The target is a single-stranded DNA-binding protein from Bacillaceae.

Target sequence: MLNNCTFIGRLTRDPELKYLPSGMAIVSFTLAVNRFKKDETDFLQIKAFKKQAENAANYLNKGSMCAVDCRVQTGSYEKDDGQKVYTTDFIAHQVVFLDSKNSSNSNQSQKHEPLVITDEDIPF

Starting binder: GPAERYGVSEQTWRNMQYLSRDLYEDDLEENGGLSDLFVAEAADATVEMNGVPERVARAAVRIFLAQQ

Modelled complex:
Amino acid sequence: MLNNCTFIGRLTRDPELKYLPSGMAIVSFTLAVNRFKKDETDFLQIKAFKKQAENAANYLNKGSMCAVDCRVQTGSYEKDDGQKVYTTDFIAHQVVFLDSKNSSNSNQSQKHEPLVITDEDIPF
Amino acid sequence: GPAERYGVSEQTWRNMQYLSRDLYEDDLEENGGLSDLFVAEAADATVEMNGVPERVARAAVRIFLAQQ
Repeated sequence: MLNNCTFIGRLTRDPELKYLPSGMAIVSFTLAVNRFKKDETDFLQIKAFKKQAENAANYLNKGSMCAVDCRVQTGSYEKDDGQKVYTTDFIAHQVVFLDSKNSSNSNQSQKHEPLVITDEDIPF
Repeated sequence: GPAERYGVSEQTWRNMQYLSRDLYEDDLEENGGLSDLFVAEAADATVEMNGVPERVARAAVRIFLAQQ
């Protein structure tokens, strides 16, 4: 059945990048998505892999605005006391950066220079 | 079924299949085919996201591939 979500929001903190034993990257971040009502916000756990993860970690910071195209994965685990905790994760297959990049991580020429979209500029 | 065979819930089994599909489609789009490391990468992601033993994750990835 259909499982696809699109959100626009701001990161609540810097993304957390790590590398798994195979060398594959995974990134985690929380996206704050405001509702139309004042002071109502949804906090969504976003994860991404491979090039999407490296790009997100390279270009996103606390407060950065991005759009994510993702699917929902739900699960559960048991705490030490046997209490079951239910989880919801959003696995992004695309992350679109909506802010101009001018951060302390200004290694930007590789991602900010191309004016022409090619297969090399769309690796996803 | 496969979930019972590998000692995981049906939800966990489906989650492992969906994650394998995500990574499979990423490789097809980027490289026109699977990475030589696809099984290792997908199994790592599966362990990370679902908390299953590596042996179970690799089996789930291989079963996914057999269905493609």

All the structures and binding outcomes described here come from computation, and none has been measured.

The first round tries A40R in the binder's third helix, where the alanine just grazes the target's S22. When this mutation is introduced into the starting design, our first parent, predicted binding holds steady. The arginine brushes target P21 and S22 without taking hold of either, which suggests a rim position with room to spare. The parent stays as it is.

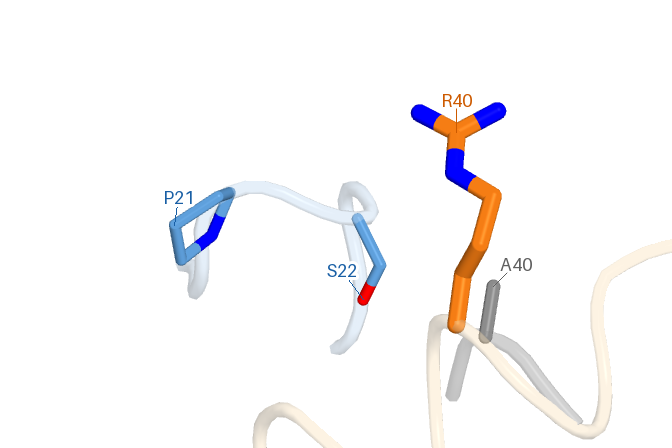
A40R beside target P21 and S22, with the old side chain in gray, the new one in orange and the target's residues in blue. These views use one predicted model apiece and draw its polar contacts as dashes; the text follows the consensus of the predictions, so the two can differ.

One turn along the helix comes D44Q. The aspartate lies against the target's L20, P21 and S22, hydrogen bonding to both the backbone and the side chain of the serine. If this mutation is made, the binder is expected to bind worse. Glutamine keeps those contacts, but binder E41 loses its salt bridge to target K50, while binder E48 settles against target K18. The extra length or the missing charge could be responsible, and D44 is retained.

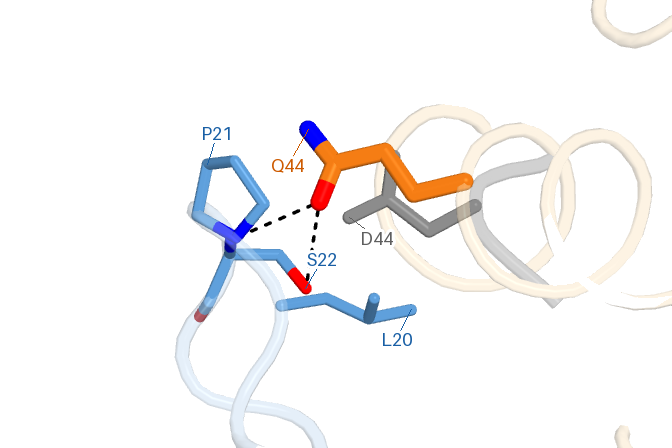
D44Q with target L20, P21 and S22.

Next is E30F+D44F, replacing a second-helix glutamate that lightly touches target K51 along with the aspartate bonded to target S22. Modelled binding falls far below the parent's. The complex can no longer be placed reliably, so there are no new contacts to read. Phenylalanine cannot make the aspartate's side-chain hydrogen bonds, and the pair removes negative charge facing a basic surface, though either mutation could be the culprit. Both are dropped.

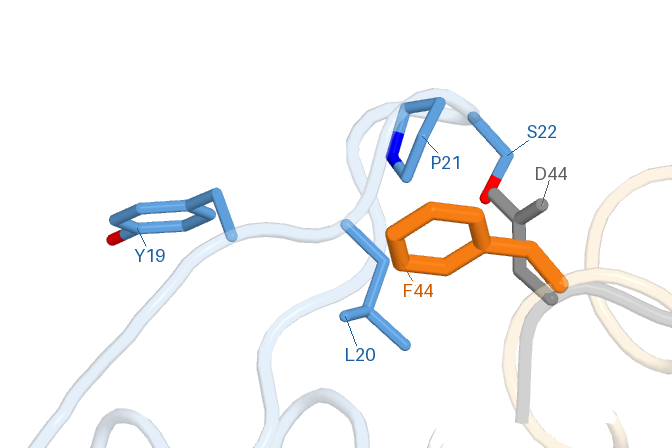
D44F laid onto the parent's pose, with target Y19, L20, P21 and S22.

E29A+A40L pairs a binder glutamate that has no lasting contact with the alanine at the edge of target S22. When these go into the parent, computed binding is about the same. A29 stays clear of the target, and L40 now rests against the serine. A small polar loop residue probably offers a leucine little to bury, and the pair is not kept.

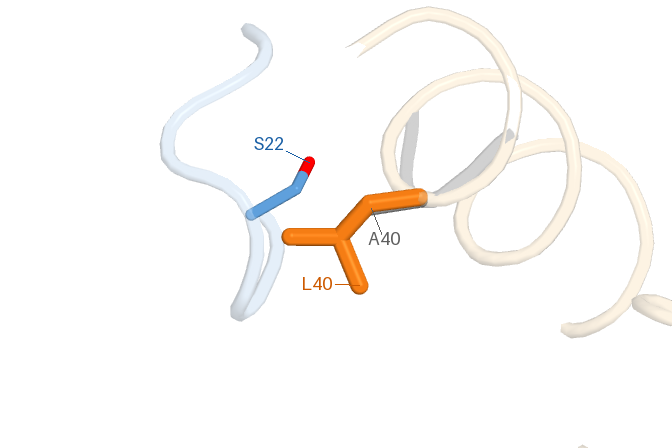
A40L next to target S22.

E41D+E48M alters two glutamates on the binder's third helix. E41 lies against target M24 and forms a salt bridge with K50, while E48 lies against target L20 and pairs with K18. With both mutations made, the binder is predicted to bind worse. D41 keeps M24 and hydrogen bonds to target S22, M48 moves over to target I26, and binder D44 fits less closely against S22. Both salt bridges are gone, which plausibly outweighs the new contacts, although their separate costs are unknown. The glutamates stay.

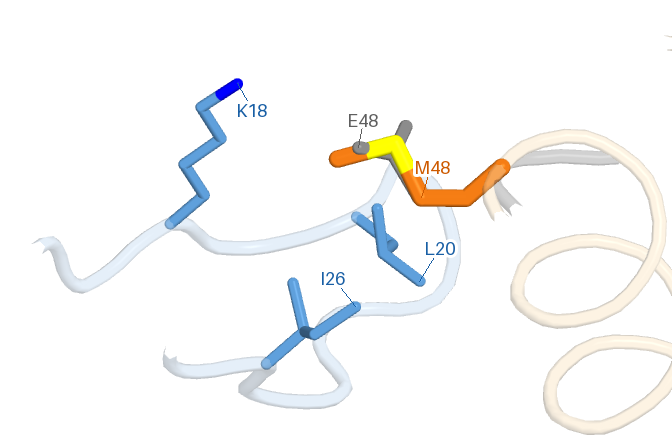
E48M among target K18, L20 and I26.

L19Q takes a leucine on the binder's second helix that leans on target F49 and makes it polar. The effect on predicted binding is negligible. Glutamine only skims the target's F49, R71, Q73 and I91, so the leucine's contact with the ring seems to be dispensable. The parent is unchanged.

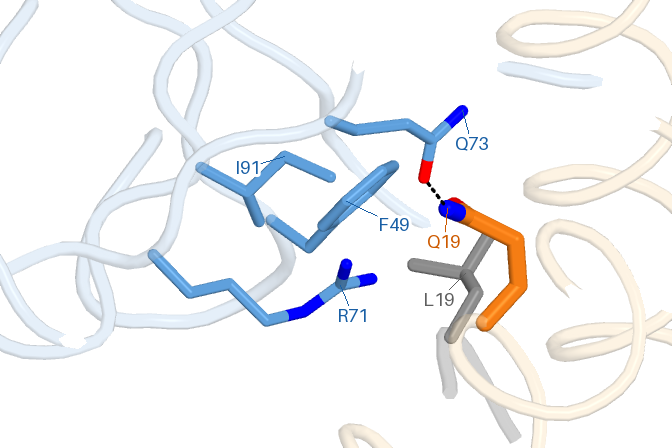
L19Q with target F49, R71, Q73 and I91.

L19V shortens that same neighbor of target F49 while keeping it hydrophobic. When valine goes in, modelled binding holds level. It no longer reaches the ring and makes only glancing contact with target R71 and Q73. With a polar residue and a smaller one both tolerated, this position appears to carry little of the load. Leucine remains.

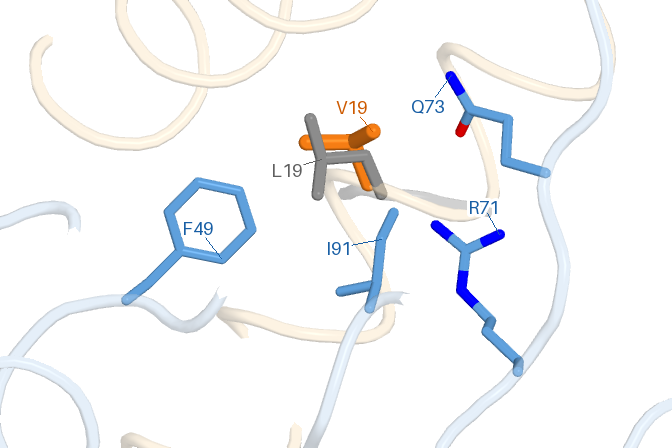
L19V with target F49, R71, Q73 and I91.

G33R+P53S changes two loop residues of the binder, neither in regular contact with the target. If the pair is made, the binder is expected to bind better. The arginine and serine also stay off the target, so the contacts do not explain the gain. Glycine and proline both have unusual backbone preferences, and replacing them might alter how the helices are held, but neither mutation is tested alone. Both enter the new parent.

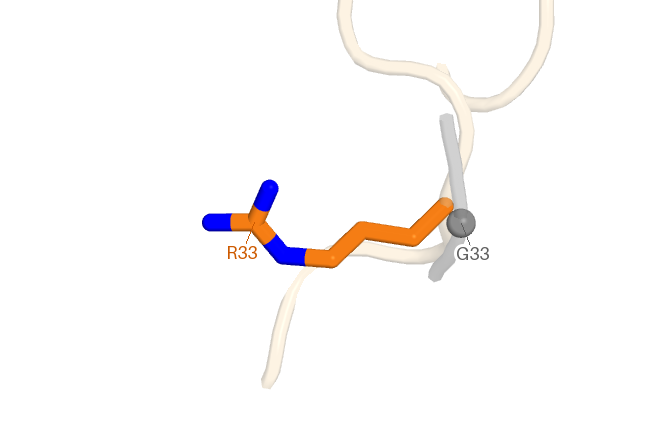
G33R, with no target residue close enough to be drawn.

In E4K+D27E, the first-helix glutamate sits away from the interface, and the second-helix aspartate forms a salt bridge with target K50. Computed binding is comparable to the parent's. K4 makes no persistent contact, and E27 preserves the bridge. A flexible lysine can presumably meet a carboxylate on either length of side chain. Neither mutation is carried forward.

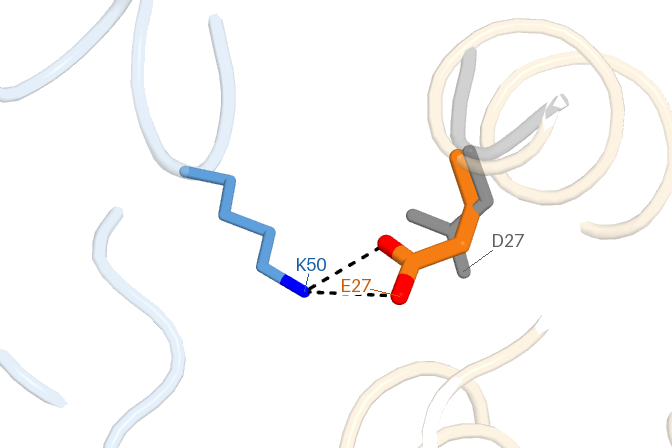
D27E facing target K50.

Y18D replaces a tyrosine on the binder's second helix that just reaches target R71. When it is introduced, predicted binding improves. The aspartate's contact with R71 is just as faint, and no salt bridge appears. My inference is electrostatic: a negative charge near the arginine can be favorable without direct pairing, though shedding the bulky ring may also matter. Y18D joins the parent.

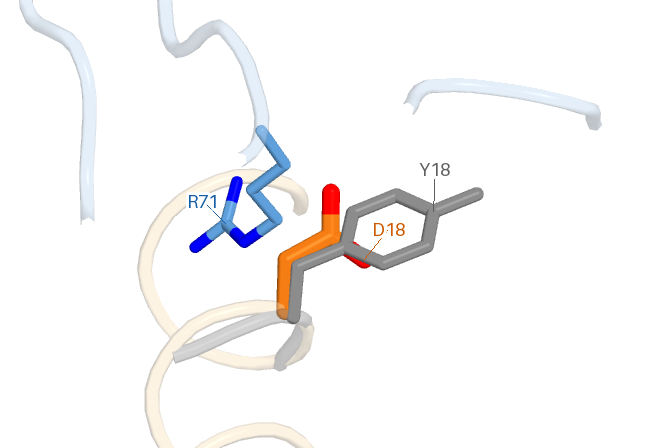
Y18D near target R71.

N50Q lengthens an amide on the binder's third helix. The asparagine hydrogen bonded to target Q73 in the starting design, but in the present parent it only grazes it. With this mutation, the binder is expected to bind better. Q50 restores the hydrogen bond, probably because the extra methylene gives it the reach. The interface also shifts, with binder L23 gaining contact with target M24 and K50, and binder M49 coming off target F49. N50Q is carried forward.

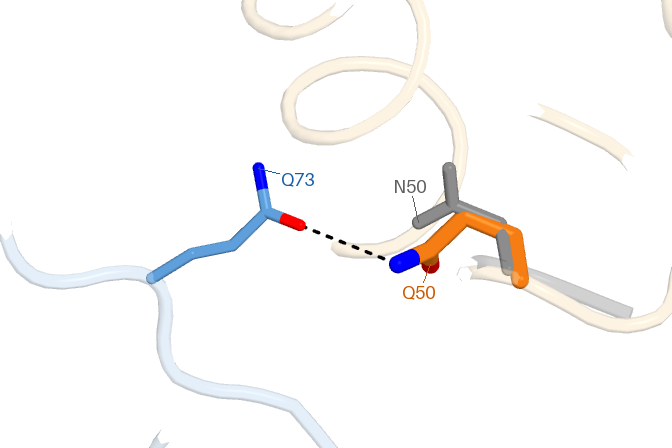
N50Q with target Q73.

D44N returns to the binder aspartate that sits against target L20 and P21 and hydrogen bonds to S22. Modelled binding drops far below the parent's. Asparagine keeps the hydrogen bonds and the L20 contact but loses P21, while binder M49 regains target F49. Such small rearrangements hardly account for so large a loss. Asparagine is nearly the same shape as aspartate, and glutamine also fared worse, so the charge is the likely requirement. It may strengthen the bonds to the loop or complement the target's lysines. D44 stays.

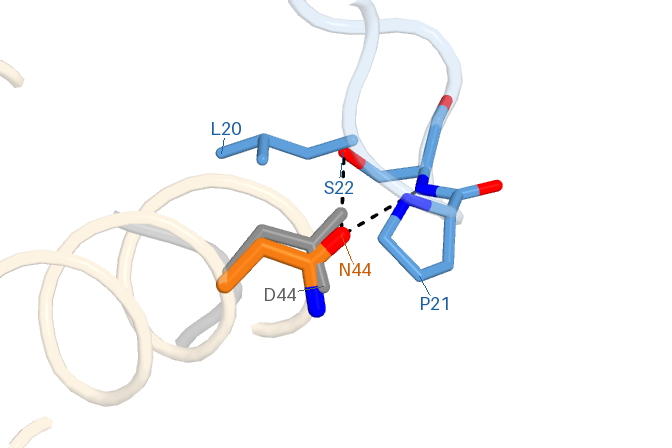
D44N against target L20, P21 and S22.

N15H+E41L involves both interface helices. Binder N15 lies against target Q73, shares a backbone hydrogen bond with it, and also bonds to the backbone of T74. Binder E41 touches target M24 and pairs with K50. When both are replaced, predicted binding declines sharply, and no dependable binding geometry emerges. A histidine ring may fit poorly against the strand, and leucine cannot form a salt bridge, but the blame cannot be divided. The pair is discarded.

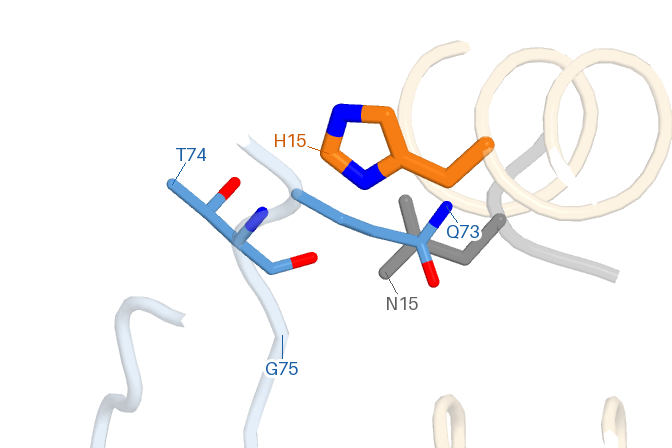
N15H with target Q73, T74 and G75.

N15Q+A45M enlarges the binder asparagine on target Q73 and T74, together with an alanine that sits against target F49. If these are made, the binder is expected to bind worse. Q15 hydrogen bonds to Q73 and T74 but gives up the T74 backbone, and M45 reaches target I91 as well as F49. Binder E48 picks up target I26, and binder M49 picks up F49 and Q73. Meanwhile, binder Q11 loses its bonds to T74 and binder L19 leaves F49. One or both larger side chains may be nudging the second helix out of place. Neither is kept.

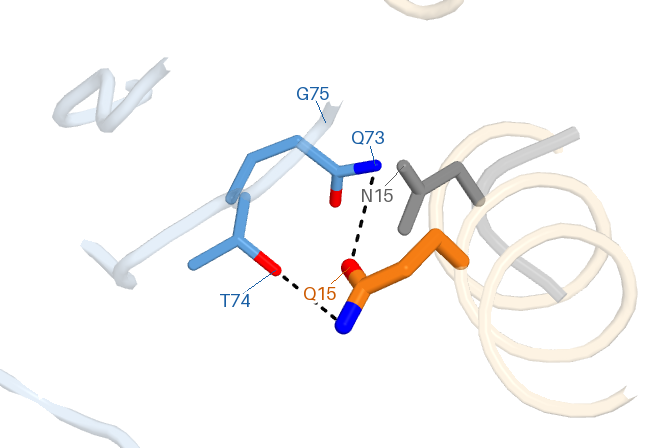
N15Q alongside target Q73, T74 and G75.

Q11E puts a charge on the binder glutamine that hydrogen bonds to the backbone and side chain of target T74. Computed binding is on a par with the parent's. The glutamate moves along the strand, lying over target G75 and bonding to the backbone and side chain of S76. This looks like an even trade of one hydroxyl-bearing partner for another, and the parent keeps Q11.

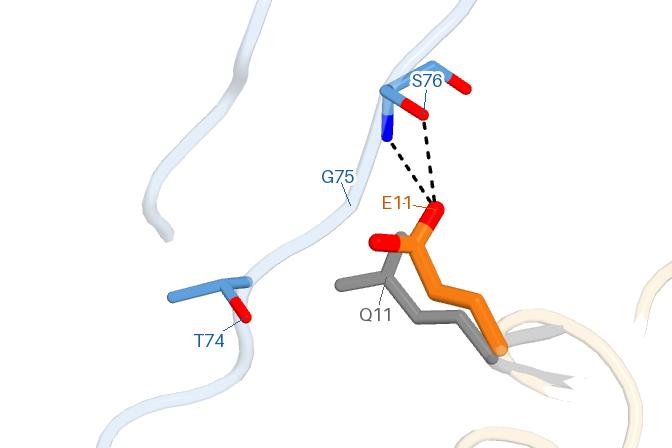
Q11E with target T74, G75 and S76.

L23Y replaces the second-helix leucine that nestles among the target's M24, F49 and K50. When tyrosine is introduced, predicted binding falls steeply. The ring keeps F49 and K50 but loses M24, and binder Q11 and L19 let go of target T74 and F49, respectively. On the third helix, E48 gains target I26 and a salt bridge to K47, and M49 returns to target F49. The tyrosine is probably too bulky for this spot and forces a poorer seating of the whole binder, which the new contacts do not repay. Leucine is retained.

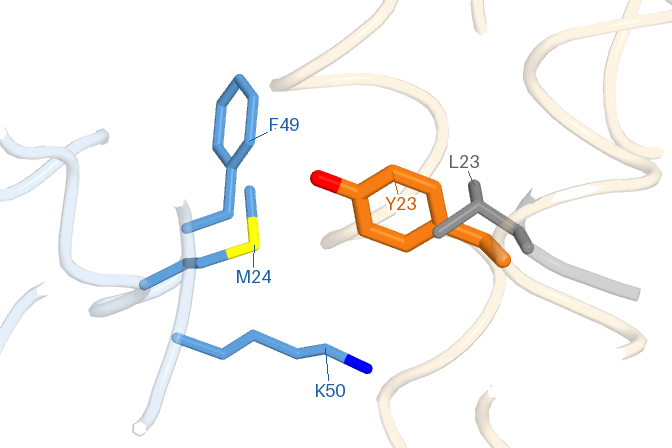
L23Y among target M24, F49 and K50.

The best design of the run is therefore the starting binder with Y18D+G33R+N50Q+P53S. It is predicted to bind far better than the start, and its interface is modelled with confidence.

Final binder: GPAERYGVSEQTWRNMQDLSRDLYEDDLEENGRLSDLFVAEAADATVEMQGVSERVARAAVRIFLAQQ

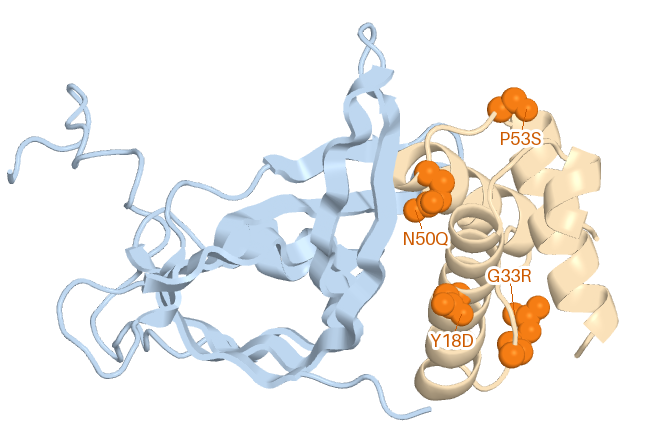
The whole final complex, with the target in pale blue, the binder in pale orange and the side chains that differ from the start as orange spheres.

For this target, the predictions favor a modestly sized hydrophobic center with acidic and hydrogen-bonding residues around it. At the center, binder L23 fits among target M24, F49 and K50, and an aromatic replacement is best avoided. Binder A45 and L19 also meet F49, though position 19 accepts glutamine or valine. The clearest polar requirement is binder D44 on the target's P21–S22 loop, where even the closest neutral substitute costs heavily in predicted binding.

The other acids face the target's basic residues: binder E41 and D27 meet K50, E48 meets K18, and D22 and the favorable D18 lie by R71. Position 27 appears to take either acid, whereas the glutamates at 41 and 48 are safest left alone, although they were only changed in combination. Along the target's Q73–S76 strand, the models favor glutamine at binder position 50 and accept glutamine or glutamate at 11. They give no reason to enlarge binder N15 or A45, again on the evidence of paired mutations. The binder's loop pair R33 and S53 is worth keeping despite making no lasting contact. Avoid neutralizing the interface acids or adding bulk merely to gain contacts, since new contacts repeatedly come with unchanged or weaker predicted binding.